Student: The target is a pyridoxamine 5'-phosphate oxidase family protein from Streptomyces, and the binder is an 87-residue minibinder.
Target sequence: MTHRLPPDLRRTVELDPDEALRLLSSVPLGRIVFPIDFPKWALPAVRPVNHILDDGDIIVCARNGAILTAPTEQADSQGVAVAYQADEIDHNTGLRWSVVATGHCHLVTNPEQVARYRAALRPQSDRGPDHVVRIQPDLVTGIRRAVSD
Starting binder sequence: MSRKEILEEAFEVVFRHLEKLVEKYKGLDPDDPEDRKRLLRFGAEAAQIVAYYYYNLKIYLPEYTEEEFEEGLEKVIERLKKLLEKQ

The predicted pose of the binder on its target:
């Protein structure tokens, strides 16, 4: 039997990585955080993108190469360091959960993979060639709102 | 404290972490290959700070709108740009 919870329900519970990734996969939209504005200093930038998960990797489409061009000298075997975030907000109770993955990203170049991912990420349908980017998480963390006893 | 002041204080914490990061990396020469590697690392660390603090604030301040968070972040990035221009 459930009953009405008290108004002050802002306790949070840490998510294990597998649950965090499952929650991230349950929504179609997130934000990639990456460095831009080089030549001397790189600044963090935040861009909303659609995503899917493929075997624990986060796959996104990006309209230009800005993610991959800054910083270009780091584009060796490690890829570009990025963070990725998604959440879910309930209109009545506020934030339900938030997940942050940190890791590195690379451009997906295999044409068959590109085609498959574009179909799955769909359908922006509007314009311009998109780049398909794979984010390989090194660390996944998350928090969700807990229900009190 | 007013609603606006609470959010501004939260983003002040984010800026102070970025400011400490600038101190760690200042004085580097972008034409020196080794210093350039460290400047690239600054960019990655700054992005991680933004991701962790900006989005975790949404958990602890759930009554604020996405627009309010985006505005706060824009102000923090602008302050960071001004700080870097002085280096």
């Amino acid at each position: 039997m459930t009953h009405r919870l008290p108004p002050d329900l802002r306790r949070t519970v840490e998510l294990d990585p597998d649950e965090a990734l499952r929650l991230l996969s349950s929504v179609p939209l997130g934000r990639i955080v990456f460095p831009i504005d080089f030549p001397k200093w790189a600044l963090p930038a935040v861009r909303p993108v659609n995503h899917i998960l493929d075997d624990g990797d986060i796959i996104v489409c990006a309209r230009n190469g800005a993610i991959l061009t800054a910083p270009t000298e780091q584009a060796d075997s490690q890829g570009v360091a990025v963070a990725y975030q998604a959440d879910e907000i309930d209109h009545n109770t506020g934030l339900r959960w938030s997940v942050v993955a940190t890791g590195h990203c690379h451009l997906v170049t295999n044409p068959e993979q590109v085609a498959r991912y574009r179909a799955a990420l769909r359908p922006q349908s509007d314009r311009g060639p998109d780049h398909v980017v794979r984010i390989q998480p090194d660390l996944v963390t998350g928090i969700r709102r807990a229900v009190s006893d | 404290m007013s609603r606006k002041e609470i959010l501004e204080e939260a983003f002040e914490v984010v800026f102070r972490h970025l400011e400490k990061l600038v101190e760690k990396y200042k004085g580097l020469d972008p034409d020196d290959p080794e210093d350039r590697k460290r400047l690239l690392r600054f960019g990655a660390e700054a992005a991680q700070i933004v991701a962790y603090y900006y989005y975790n604030l949404k958990i602890y301040l759930p009554e604020y709108t996405e627009e309010e968070f985006e505005e706060g972040l824009e102000k923090v990035i602008e302050r960071l740009k001004k700080l870097l221009e002085k280096q």
Every structure and binding effect we discuss is a computer prediction, not a laboratory measurement. First mutation: L39W, on the binder's second helix. What does swapping leucine for the larger, aromatic tryptophan do?

Tutor: Predicted binding is about the same, so the starting design remains the best design so far. L39 sits against the target's W41. In the model W39 makes only light contact with the target's K40, W41 and A42. Elsewhere, the binder's Y52 gains a hydrogen bond to the target's T141, while the binder's Y25 and F42 lose their contact with W41. These gains and losses may roughly cancel.

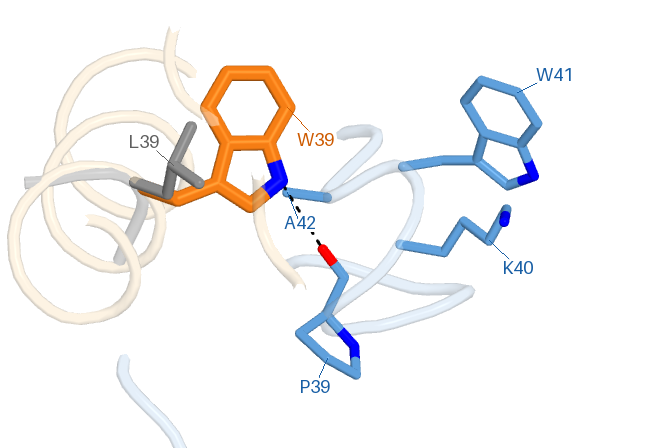
L39W, with the old side chain in gray, the new one in orange and the target's P39, K40, W41 and A42 in blue. In every panel, a dashed line is a polar contact in that particular model; the text goes by what most predictions agree on, which may be fewer bonds.

Student: Next is K58W, further along the same helix. It replaces a positive charge with a large, neutral ring.

Tutor: K58W is predicted to diminish binding, and it is not kept. K58 forms a salt bridge with the target's D87, although the target's positively charged R31 is also close by. The model gives no trustworthy placement for W58, so its contacts can't be read. A likely reason for the loss is that tryptophan has no charge with which to answer D87.

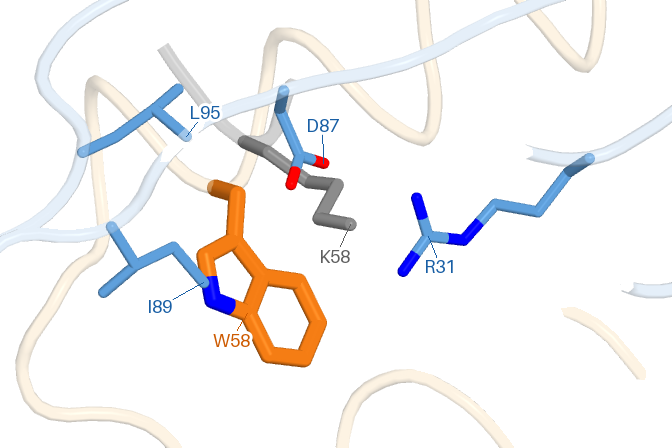
K58W, with the target's R31, D87, I89 and L95.

Student: What about K58R, which keeps the positive charge but changes the group that carries it?

Tutor: This one outperforms the starting design in silico, and R58 is carried forward. Like K58, R58 forms a salt bridge with D87 and lies near R31, so the charge pairing is preserved. Around it, the binder's Y54 now rests on R31, Y55 on the target's V99 and I59 on the target's L9, while the binder's R36 loses a salt bridge with the target's E73. The contacts at position 58 itself don't show why arginine beats lysine; the new neighboring contacts may contribute.

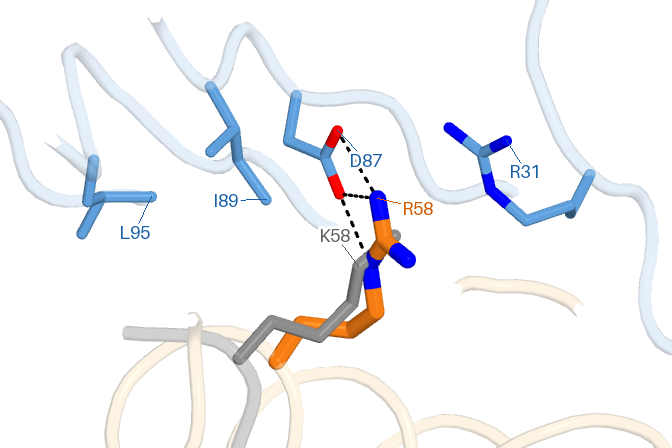
K58R, with the target's R31, D87, I89 and L95.

Student: Now R58Y, on the design that carries R58. Tyrosine is neutral, but it does have a polar hydroxyl.

Tutor: Computed binding goes down by a large margin, so R58 stays. The salt bridge with D87 is what the arginine brings, and the model can't place Y58 reliably. As with tryptophan, the missing positive charge is the probable problem, and a hydroxyl doesn't seem to make up for it.

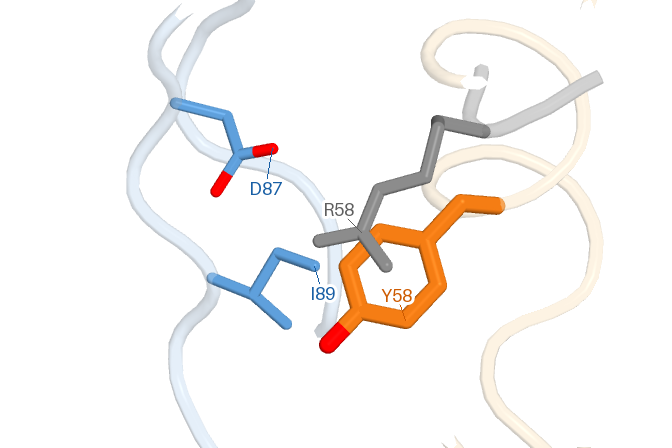
R58Y, with the target's D87 and I89.

Student: The next design changes three residues at once: A51G/L73E/K81I. The first is on helix 2 and the others are on helix 3.

Tutor: Together they leave predicted binding about level, and none is carried forward. A51 lies against the target's V33, whereas G51 only grazes V33, A83 and V100. E73 still touches the target's V46, as L73 does, and I81 keeps the lysine's contacts with the target's F38 and L43. The largely preserved contacts fit a flat result, but the trio can't tell us whether one mutation helps while another hurts.

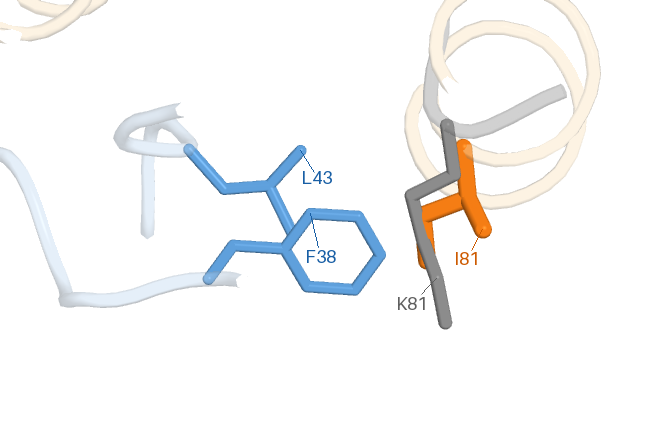
K81I, with the target's F38 and L43.

Student: I59E puts a negative charge on helix 2 where there is a greasy isoleucine. How does it fare?

Tutor: It underperforms in silico by a wide margin, and I59 is retained. The isoleucine nestles among the target's L9, L95, S98 and I143, a mostly nonpolar set. No dependable position is predicted for E59. The likely trouble is an acid being asked to sit among oily side chains.

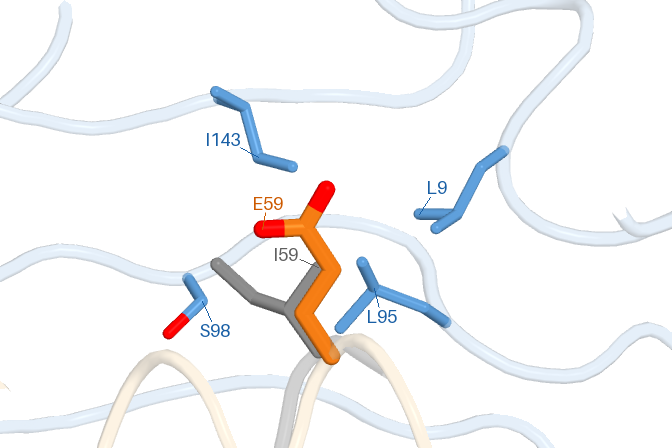
I59E, with the target's L9, L95, S98 and I143.

Student: A47Y, in the middle of helix 2, trades a tiny side chain for a big aromatic one.

Tutor: That brings a large predicted loss, and A47 stays. The alanine fits against the target's V33 and F34. With tyrosine there, the model no longer settles on a believable arrangement, so we can't see what replaces those contacts. Size is the natural suspect: there may be no room for a ring.

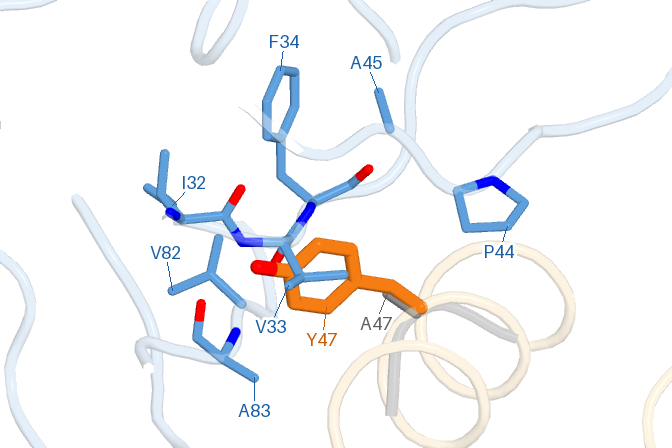
A47Y, with the target's I32, V33, F34, P44, A45, V82 and A83.

Student: And A47K at the same position? Lysine is long too, but flexible and charged.

Tutor: Predicted binding is weaker, so A47 is kept again. K47 touches the target's V33 and V82, but the contact with F34 goes and the whole binder shifts. The binder's A51 loses V33, Y55 loses V99 and I59 loses S98, though the binder's F42 picks up the target's L43 and E66 picks up R31. A plausible reason is that a long, charged side chain suits this small, nonpolar spot poorly.

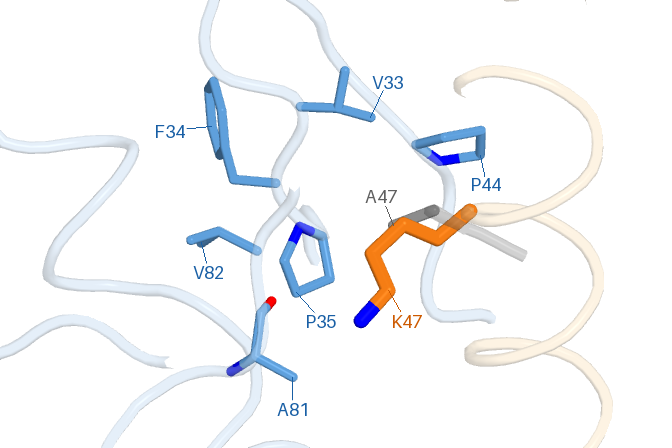
A47K, with the target's V33, F34, P35, P44, A81 and V82.

Student: L40K also swaps a nonpolar residue for lysine, nearer the start of helix 2. Same result?

Tutor: No, here there is a large predicted gain, and K40 joins R58 in the best design so far. L40 leans on the target's P71, while K40 makes no lasting contact with the target in this model. Elsewhere, the binder's V22 reaches W41, Q48 reaches the target's T102 and R58 lies more closely against D87, while Y55 loses V99 and both I59 and Y60 lose L9. The contacts don't account for so large a gain. Perhaps position 40 is exposed enough for a polar side chain to suit it better than a greasy one.

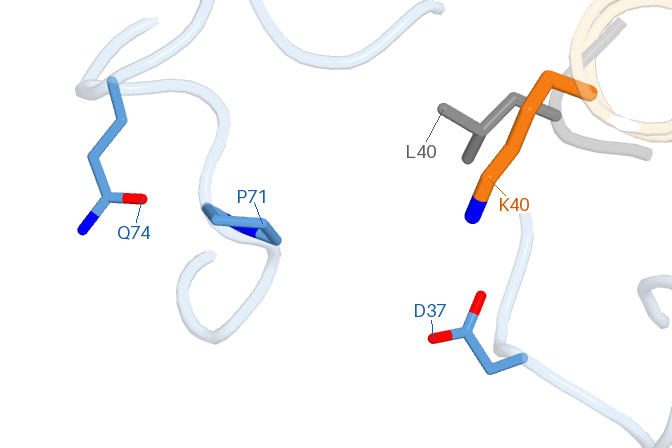
L40K, with the target's D37, P71 and Q74.

Student: Next comes A44I, again on helix 2, which adds nonpolar bulk.

Tutor: Predicted binding hardly changes, and A44 remains. The alanine has only a slight brush with the target's A81, and I44 turns that into a proper contact. At the same time, the binder's F42 loses its contact with the target's A42. One small nonpolar contact gained for another lost may explain the near tie.

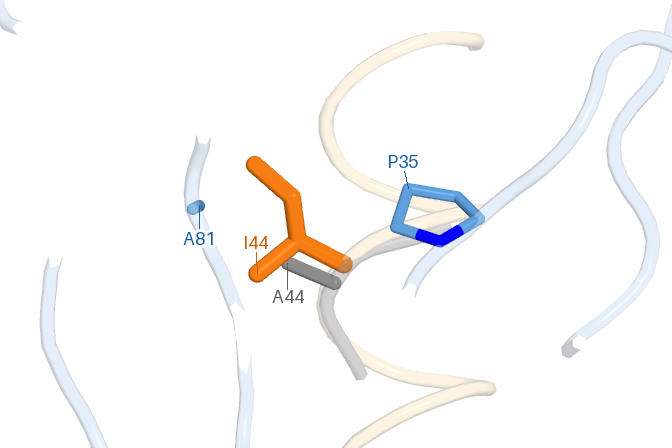
A44I, with the target's P35 and A81.

Student: Another triple: N56I/I59F/K86E. It has a polar-to-nonpolar swap and an aliphatic-to-aromatic one on helix 2, plus a charge reversal on helix 3.

Tutor: The set is predicted to boost binding, and all three mutations are carried forward. N56 has a hydrogen bond to S98, which I56 gives up for a faint touch on I143. F59 keeps the backbone hydrogen bond to the target's R96 and spreads over T12, R96, W97, S98, I143, R144 and R145, more of the target than I59 covers. Neither K86 nor E86 steadily touches the target. The broader reach of the aromatic ring is a reasonable explanation, but the three arrive together, so none can take the credit alone.

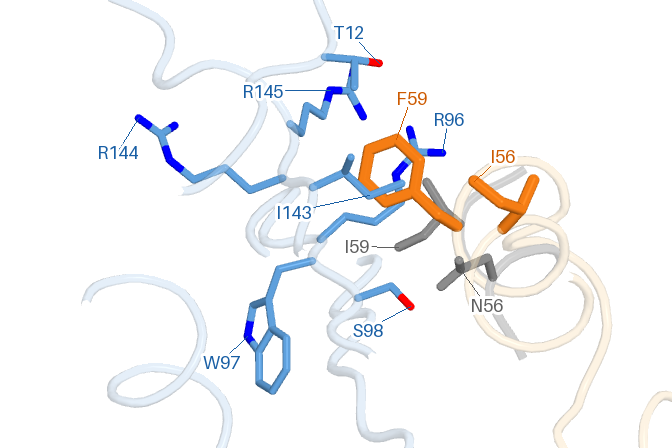
N56I/I59F, with the target's T12, R96, W97, S98, I143, R144 and R145.

Student: R36W, near the start of helix 2, replaces a charged residue with a large aromatic one. What happens?

Tutor: Computed binding drops sharply, and R36 stays. R36 itself makes only marginal contact with K40, and W36 finds no stable partner on the target. Yet the binder shifts: its Y25 and K26 lose W41 and its A47 loses F34, while L39 moves onto the target's F38, P39 and A42. The loss probably comes from this rearrangement rather than from R36's own small contact.

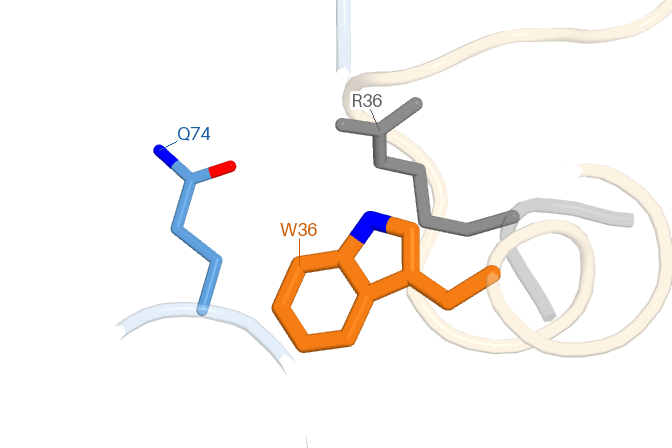
R36W, with the target's Q74.

Student: A46Y is next door to A47, and again it puts tyrosine in place of alanine.

Tutor: Predicted binding is far weaker, so A46 is kept. The alanine sits against the target's P44, and the model offers no credible placement for Y46. As at position 47, the likeliest reason is that the side chain is too large for the space.

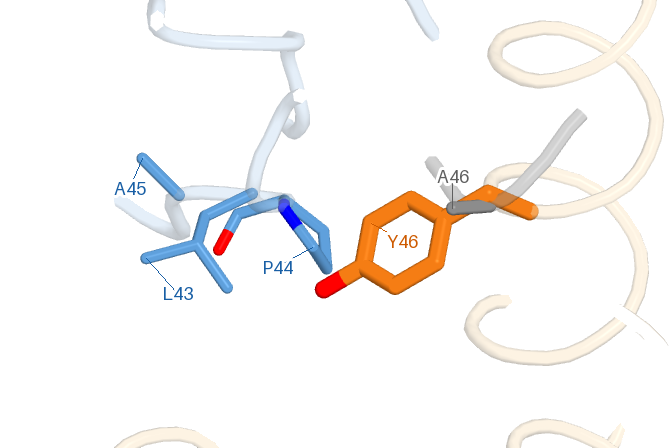
A46Y, with the target's L43, P44 and A45.

Student: Now R58K/F59I/E70R. The first two restore the starting residues, and the third reverses a charge on helix 3.

Tutor: This is a large predicted loss, and none of the three is kept. K58 rests on the target's I89 and no longer has the salt bridge with D87. I59 touches only L9 and L95, far less than F59 does, and R70 comes near the target's R47, another positive charge. The binder also shifts, and its V22, Y25 and K26 all lose W41. Losing the D87 pairing and the ring's broad contact could both matter, but the design can't separate them.

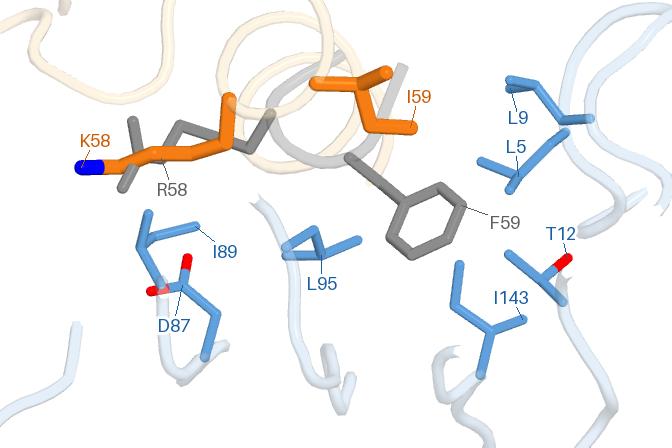
R58K/F59I, with the target's L5, L9, T12, D87, I89, L95 and I143.

Student: Q87L, at the very end of the chain, makes a polar residue nonpolar.

Tutor: It comes out about even in silico, and Q87 stays. Both glutamine and leucine lie against W41, which may be why so little changes. Some contacts elsewhere disappear, including the binder's Q48 with T102 and a hydrogen bond from its Y60 to T12.

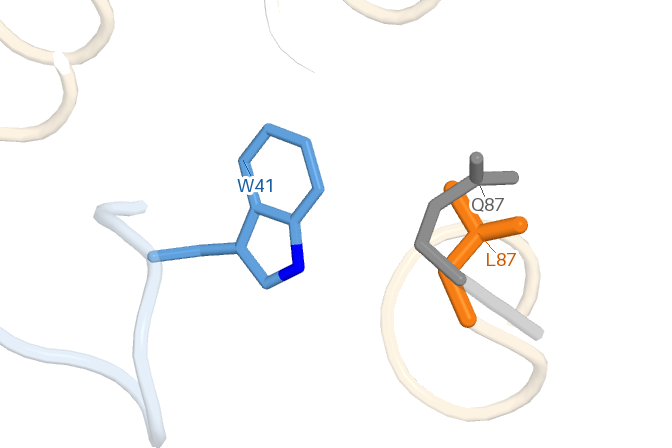
Q87L, with the target's W41.

Student: What about A47I/A51Q/R58K, all on helix 2?

Tutor: Computed binding falls a long way, and the best design so far is unchanged. I47 touches V33, F34, P35 and V82, more than A47 does. Q51 trades V33 for A83 and V100, and K58 keeps its salt bridge with D87. However, the binder shifts, and its Y55 loses a backbone hydrogen bond to S98. Extra bulk along a tightly fitted helix may force that shift, though the combination hides which mutation is responsible.

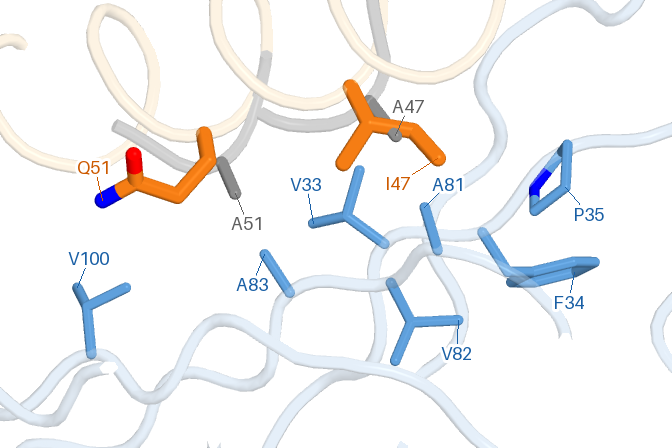
A47I/A51Q, with the target's V33, F34, P35, A81, V82, A83 and V100.

Student: So which design finishes as the overall best?

Tutor: The one carrying L40K/N56I/K58R/I59F/K86E, with a large predicted gain over the start.
Final binder sequence: MSRKEILEEAFEVVFRHLEKLVEKYKGLDPDDPEDRKRLKRFGAEAAQIVAYYYYILRFYLPEYTEEEFEEGLEKVIERLKKLLEEQ

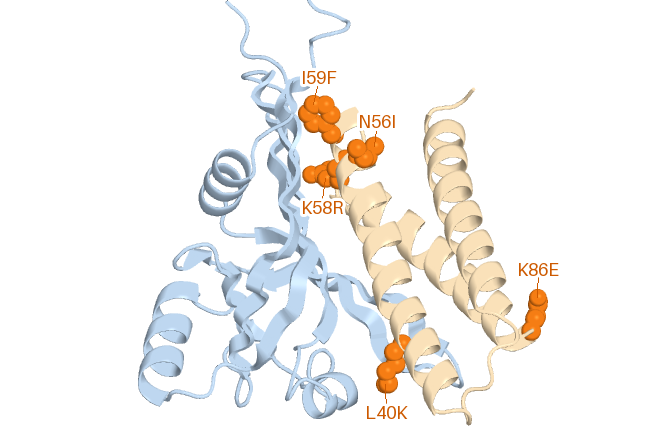
The whole final complex, with the target in pale blue, the binder in pale orange and the side chains that differ from the start as orange spheres.

Student: What does this target want from a binder?

Tutor: The predictions favor a snug, mostly nonpolar helix 2 with a well-placed positive charge. At positions 46 and 47, they favor alanine against P44, V33 and F34. Tyrosine fails at both in silico, and lysine also does worse at 47. Isoleucine at 47 appears only in a losing combination, so its own effect is unknown.

Position 58 needs a positive charge facing D87, with arginine predicted to be better than lysine, and neutral aromatics should be avoided. Position 59 wants a nonpolar side chain, never an acid. Phenylalanine looks better than isoleucine there, but both comparisons come from combined mutations. At position 40, lysine is favored over leucine, for reasons the contacts leave open.

W41 is a broad nonpolar landmark, met in the final model by V22, Y25, K26, L39, F42, L84 and Q87. Its surroundings tolerate some change, since L39W and Q87L are nearly neutral. Still, tryptophan at position 36 is best avoided, because a residue with little contact of its own can still disturb how the whole binder sits.